Fitting a nanobody to a helix, a loop and a strand

Where a helix turns through a short loop into a strand, a binder faces several kinds of chemistry at once. On this target, a bacterial thioredoxin-like fold domain-containing protein, greasy side chains lie close to acidic ones and to exposed backbone. Covering such a surface means pushing water aside without leaving polar groups stranded.

The target sequence: MEIKVLGPGCAKCKEAEKVVLEAVTESGVDATVEKVADFQQIASFGVFSTPAVVINGEVKVVGKVPSKTDVLSWLK

The starting nanobody: QLQLVESGGGLVQAGGSMRLSCAASGTIYYYVMGWHRQAPGKQRELVAKILGRNADYDDSVKGRFTISRDNTKNTVYLQMNSLKVEDTAVYYCAARSVFKGGGEYWGQGTQVTVSS

Here is the predicted structure of the unmutated complex.
């Protein structure tokens, strides 16, 4: 499972990274988390607002920090 | 930088049990913790790994070895039961960040020798 957190490192982007990390750790799912800060790469997902979370190529949220509960539901 | 120190290795007879410990210099909560082993003349291979409460094992040790972790003590264990001569190896503790490119750390190893 591949998880990408899209964003240039803003405060909300860092919070989204933390929420994703906590959810992955709590679930124990075998996942790799990648921080994607390159704007061309972010745009290639059709994303123009950050933070965003992409799981196995599917965009789950755009322009907001997800709740841990939401992330846990996506890891199922 | 995370430092890892293994202990608990030694000589044991086939069919016996042994418990390895790996003490970390900092929090292990956000790491995939693992045990690897390397027998003479062979490549290092993964034995067991754990993230949160989810543990995975190599088929050769499944049912005989149990990996566990204590996040309050920053320590990882490997309980090895029904040991076989082919389990003889240097056992290494490893920590890998779940972040891509986020670092991988290794202990110095502890020798486990299983005699017939």
């Amino acid at each position: 499972m591949e998880i990408k957190v899209l964003g240039p490192g803003c405060a909300k982007c860092k919070e989204a990274e933390k929420v994703v990390l906590e959810a992955v750790t709590e679930s124990g799912v075998d996942a790799t988390v990648e921080k994607v800060a390159d704007f061309q790469q972010i745009a290639s997902f059709g994303v123009f607002s950050t933070p965003a979370v992409v799981i196995n190529g599917e965009v789950k949220v755009v322009g907001k920090v997800p709740s841990k509960t939401d992330v846990l539901s996506w890891l199922k | 930088q995370l430092q890892l120190v293994e202990s608990g290795g030694g000589l044991v007879q086939a069919g016996g049990s042994m418990r390895l410990s790996c003490a970390a210099s900092g929090t292990i909560y956000y790491y995939v913790m693992g045990w690897h082993r390397q027998a003479p003349g062979k490549q290092r291979e993964l034995v067991a790994k754990i993230l949160g409460r989810n543990a995975d094992y190599d088929d050769s040790v499944k049912g005989r070895f149990t990996i566990s972790r204590d996040n309050t003590k920053n320590t990882v264990y490997l309980q090895m039961n029904s040991l076989k001569v082919e389990d003889t190896a240097v056992y290494y503790c490893a920590a890998r960040s779940v972040f891509k490119g986020g670092g991988e750390y290794w202990g110095q190893g502890t020798q486990v020798t299983v005699s017939s």

Every structure and binding effect described here was computed, not measured. Each design made one edit to the best nanobody so far, called the reference. Residues are numbered sequentially along each chain, without an antibody numbering scheme.

Y30L replaced a tyrosine in the nanobody's CDR1 loop that rested on Leu21 and Thr25 of the target helix. The design was predicted to bind worse and was dropped. No reliable model of the complex emerged, so the leucine's contacts and the cause remained unknown.

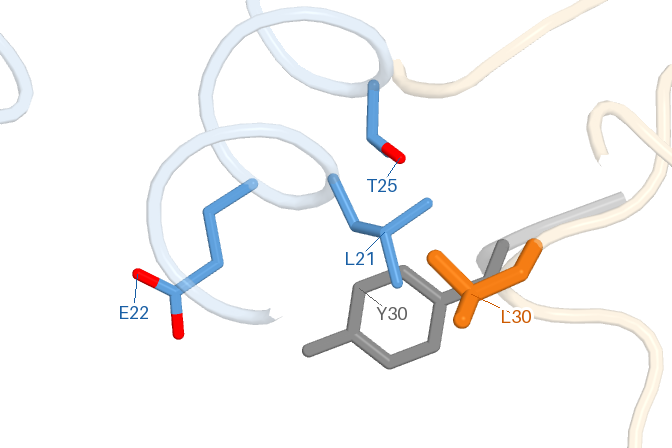
Y30L beside target Leu21, Glu22 and Thr25, with the old side chain gray, the new one orange and target residues blue. In every panel, a dashed line is a polar contact in that particular model; a bond that most other predictions lack is treated as absent in the text.

In CDR2, N54R changed an asparagine that touched Gly28 in the target loop and hydrogen-bonded to its backbone. This design was predicted to bind better and became the reference. Arginine kept the contact without the hydrogen bond. Its positive charge may have suited the acidic surroundings, although it formed no salt bridge.

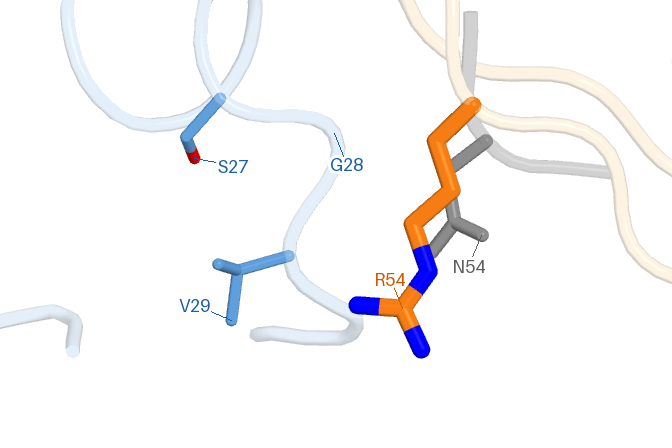
N54R with target Ser27, Gly28 and Val29.

F99Y added a hydroxyl to a CDR3 ring that lay against the target's Leu21 and Lys35. Predicted binding was about the same, so phenylalanine stayed. Tyrosine held both contacts and added a hydrogen bond to target Glu17, which perhaps only repaid the cost of taking those groups away from water.

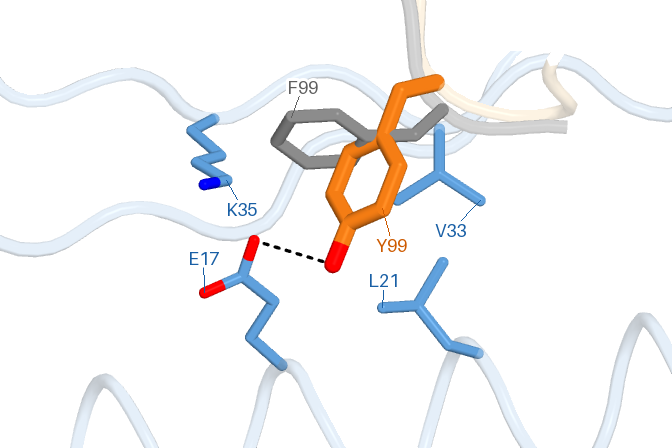
F99Y with target Glu17, Leu21, Val33 and Lys35.

Next door, V98I lengthened a valine whose backbone hydrogen-bonded to that of Val33 in the target strand. The nanobody was predicted to bind better, and the edit was kept. Isoleucine preserved the bond and reached Leu21 and Val24 on the target helix, suggesting that its extra carbon filled a hydrophobic gap.

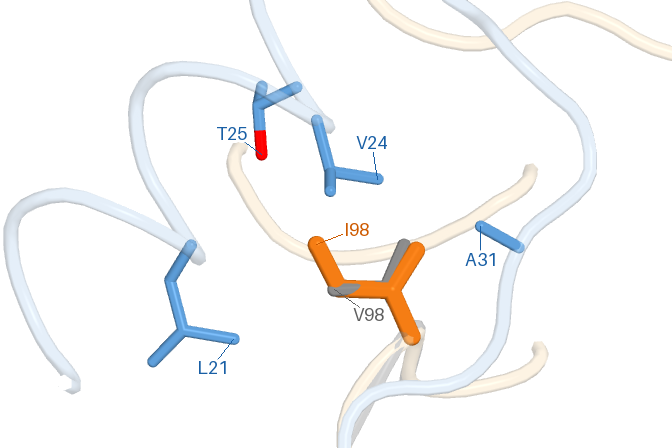
V98I with target Leu21, Val24, Thr25 and Ala31.

Y30F removed the hydroxyl from the CDR1 tyrosine, which in this reference touched target Leu21 and Glu22. The result was predicted to bind better and was carried forward. Phenylalanine retained both contacts and added target Thr25. The less polar ring probably settled more easily against the helix.

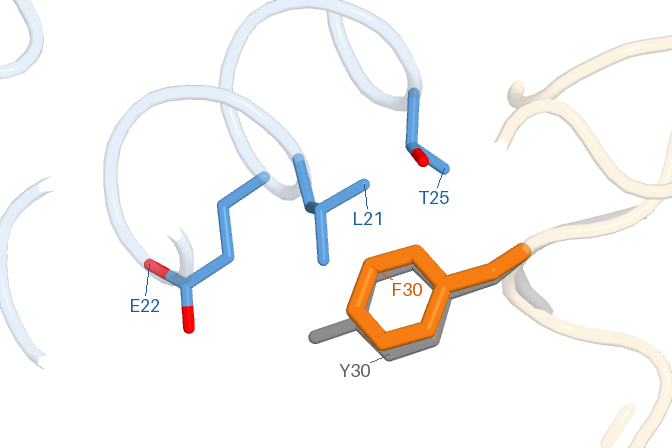
Y30F with target Leu21, Glu22 and Thr25.

R54L swapped the CDR2 arginine lying on target Gly28 for a hydrophobic residue. It was predicted to bind worse, and arginine remained. Leucine still met Gly28, while the nanobody's Phe30 lost touch with target Thr25. A purely greasy side chain may have been a poor partner for the loop's polar backbone.

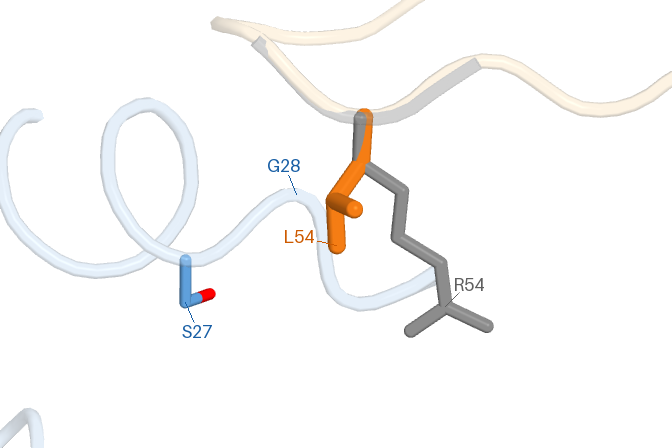
R54L with target Ser27 and Gly28.

K100R altered a CDR3 lysine that ran along the target strand, touching Thr32, pairing backbones with Val33 and forming a salt bridge with Glu34. The design was predicted to bind about as well, leaving the reference unchanged. Arginine kept the backbone bond and bridged to both target Glu2 and Glu34, but gave up Thr32. The gain and loss may have cancelled.

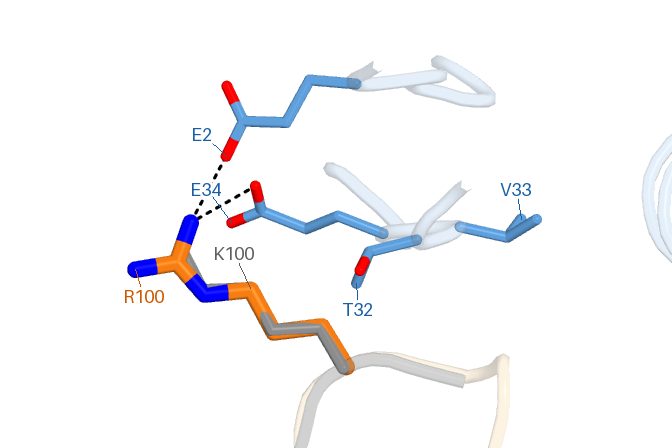
K100R with target Glu2, Thr32, Val33 and Glu34.

F99V put a small branched residue in place of the CDR3 ring, which now touched target Glu17, Leu21 and Lys35. Predicted to bind better, this design became the reference. Valine touched only Leu21, and the nanobody's Phe30 lost its contact with target Thr25. The contacts did not explain the gain, though valine's liking for an extended backbone might have steadied its neighbors' pairing with the strand.

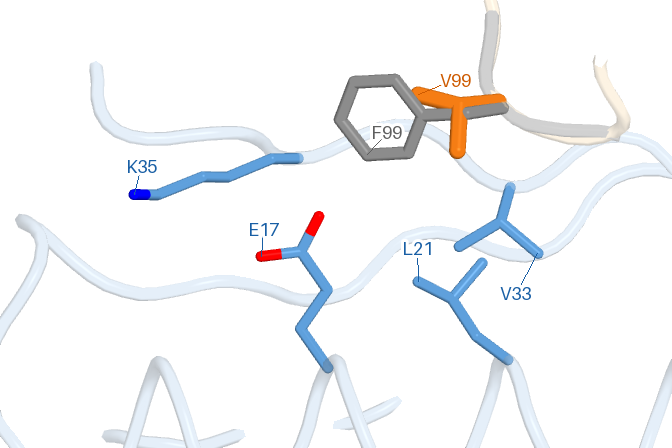
F99V with target Glu17, Leu21, Val33 and Lys35.

I98T introduced a hydroxyl where the CDR3 isoleucine nestled against target Leu21 and Val24. The design was predicted to bind far worse and was discarded. Threonine maintained the backbone bond to target Val33 but lost both helix contacts. It was probably too short and too polar for that patch.

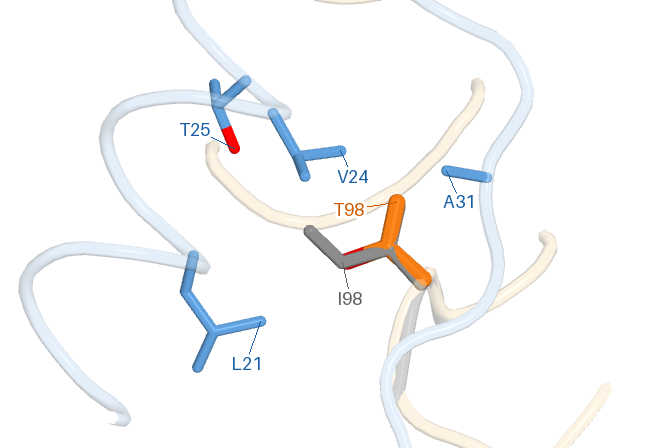
I98T with target Leu21, Val24, Thr25 and Ala31.

Back in CDR1, F30I replaced the ring lying across target Leu21 and Glu22. This version was predicted to bind worse, so phenylalanine stayed. Isoleucine merely grazed target Leu21 and Thr25. Together with the earlier leucine, it suggested that a flat aromatic face covered the helix better than a branched chain.

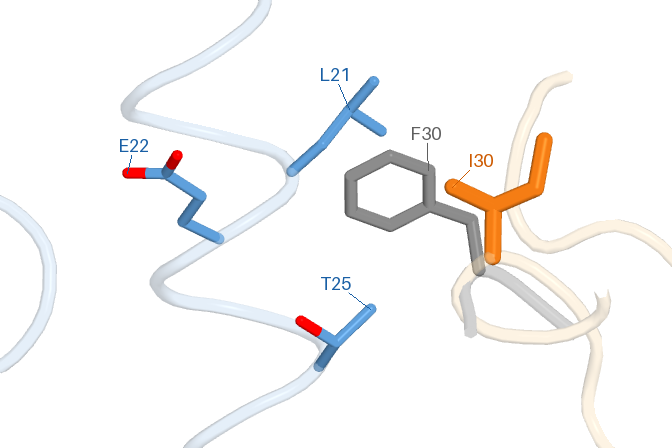
F30I with target Leu21, Glu22 and Thr25.

L51V shortened a CDR2 leucine that sat against Val24, Thr25 and Gly28, where the target helix entered the loop. The nanobody was predicted to bind far worse, and the edit was dropped. Valine kept only Gly28, apparently lacking the reach to meet the helix.

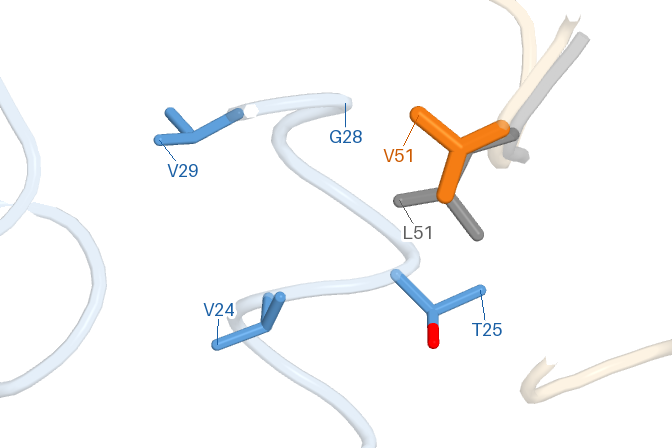
L51V with target Val24, Thr25, Gly28 and Val29.

I98V restored the starting residue in place of the isoleucine touching target Leu21 and Val24. It was predicted to bind worse, and the reference held. Both contacts vanished while the backbone bond survived. Threonine had lost the same contacts at greater cost, implying that both size and hydrophobicity mattered here.

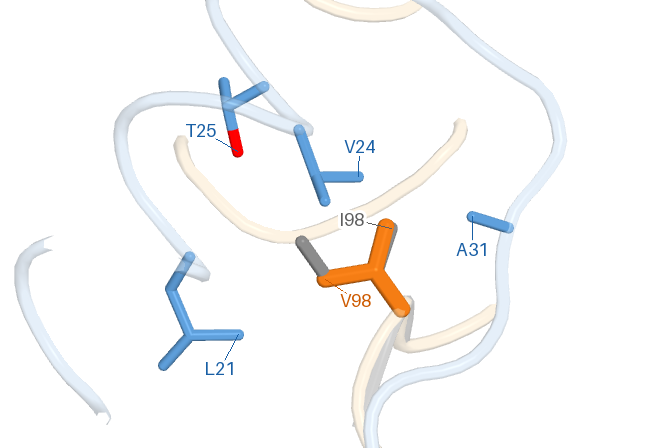
I98V with target Leu21, Val24, Thr25 and Ala31.

R54H exchanged the arginine on target Gly28 for a polar ring. With predicted binding essentially level, arginine was retained. Histidine touched target Ser27 and Gly28 and hydrogen-bonded to the backbone of Glu26. Since histidine is usually neutral, these contacts may have made up for the missing charge.

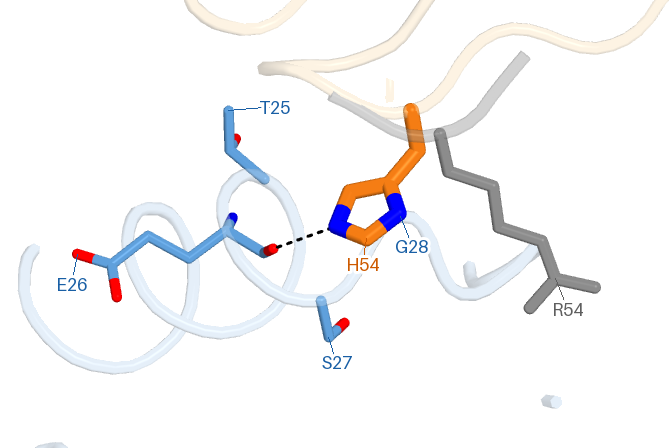
R54H with target Thr25, Glu26, Ser27 and Gly28.

L51H placed the same ring where leucine met target Val24, Thr25 and Gly28. The design was predicted to bind worse and was set aside. Histidine preserved those contacts and added hydrogen bonds to the backbone of target Gly28 and Val29. Partly burying a polar ring may have cost more than the bonds returned.

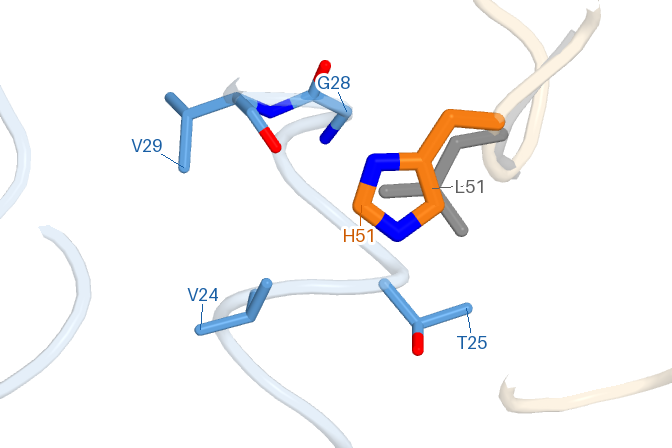
L51H with target Val24, Thr25, Gly28 and Val29.

V99Y brought an aromatic residue back to the CDR3 position where valine touched target Leu21. It was predicted to bind worse, so valine remained. Tyrosine reached target Lys35 as well as Leu21, and the nanobody's Phe30 regained target Thr25. Contacts again failed to account for the ranking, hinting that loop shape mattered more than coverage here.

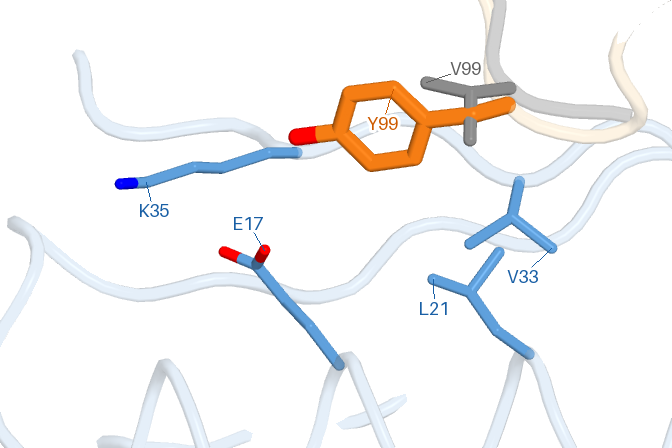
V99Y with target Glu17, Leu21, Val33 and Lys35.

G52Q gave a side chain to a CDR2 glycine that only brushed target Thr25. This design was predicted to bind far worse and went no further. Glutamine pressed against Thr25, as did the nanobody's Phe30, so lost contacts offered no explanation. Glycine may have allowed a backbone turn or close approach that glutamine could not comfortably match.

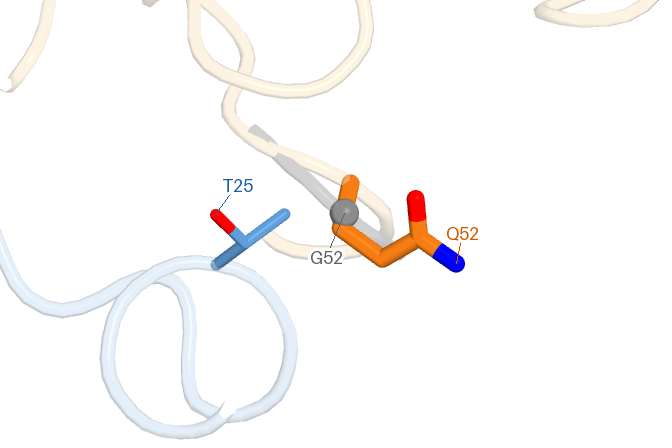
G52Q with target Thr25.

L51I moved the branch point of the CDR2 leucine resting on target Val24, Thr25 and Gly28. The nanobody was predicted to bind worse, and leucine stayed. Like valine, isoleucine touched only Gly28. Because it matches leucine in size, shape was the likely cause.

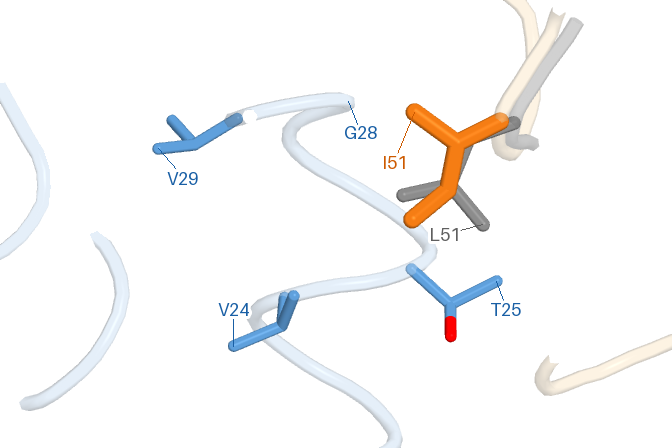
L51I with target Val24, Thr25, Gly28 and Val29.

K100E reversed the charge of the CDR3 lysine that touched target Thr32 and formed a salt bridge with Glu34. Predicted to bind worse, the design was dropped. Glutamate still touched both residues and kept the backbone bond to target Val33, but the bridge was gone. The adjacent negative charges probably repelled each other.

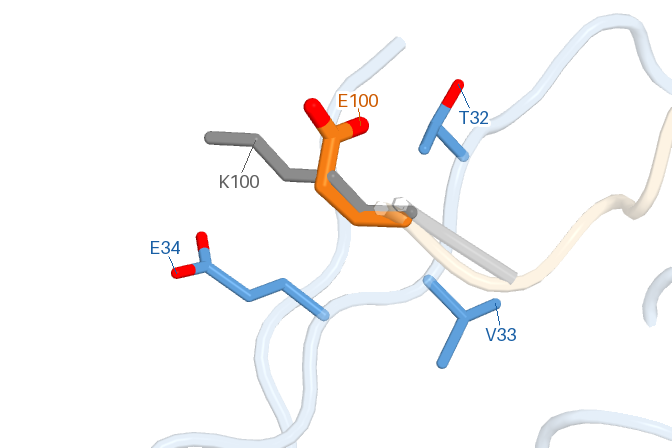
K100E with target Thr32, Val33 and Glu34.

L51K put a long, charged chain in place of the leucine against target Val24, Thr25 and Gly28. It was predicted to bind far worse and was not kept. Lysine left the helix, touching target Gly28 and Val29 and hydrogen-bonding to the backbone of Val29 and Ala31. The nanobody's Arg96 also lost its salt bridge with target Asp30. The new bonds seemingly could not offset these losses.

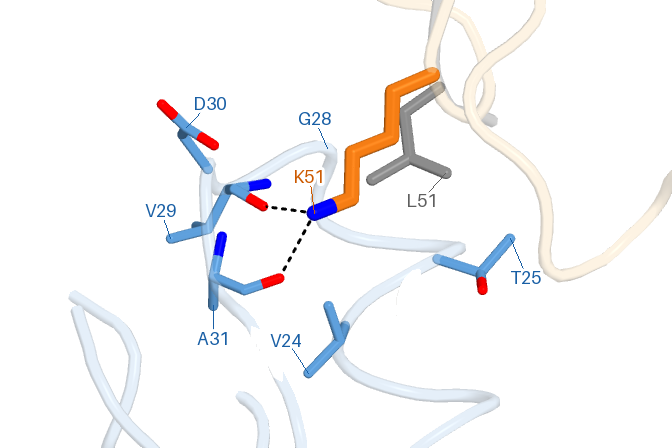
L51K with target Val24, Thr25, Gly28, Val29, Asp30 and Ala31.

The best design of the series carried Y30F+N54R+V98I+F99V. It had a confidently modelled interface and was predicted to bind far better than the starting nanobody.

Its sequence: QLQLVESGGGLVQAGGSMRLSCAASGTIYFYVMGWHRQAPGKQRELVAKILGRRADYDDSVKGRFTISRDNTKNTVYLQMNSLKVEDTAVYYCAARSIVKGGGEYWGQGTQVTVSS

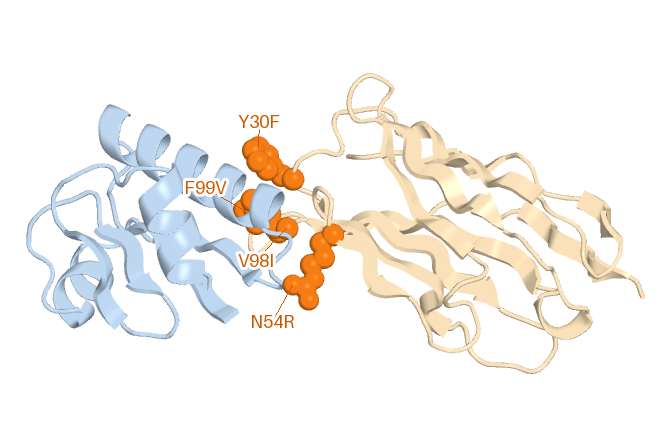
The final complex, with the target pale blue, the nanobody pale orange and side chains that differ from the start as orange spheres.

Against the target helix, the predictions favored well-fitted hydrophobic residues on the nanobody: Phe30 across target Leu21 and Glu22, Ile98 against Leu21 and Val24, and Leu51 at the turn into the loop. The nanobody's Tyr29 also touched the helix but was never varied. Along the target strand and loop, the favored design paired the backbone of its positions 98 and 100 with Val33, met Glu34 with a positive side chain at 100, and met Asp30 with its untested Arg96.

Elsewhere on the nanobody, the predictions preferred compact valine at 99, glycine at 52, and arginine or histidine over asparagine or leucine at 54. They went against losing the ring at 30, shrinking 98 or making it polar, placing an acid at 100, and substituting anything shorter, differently branched or polar at 51, even when that brought new hydrogen bonds.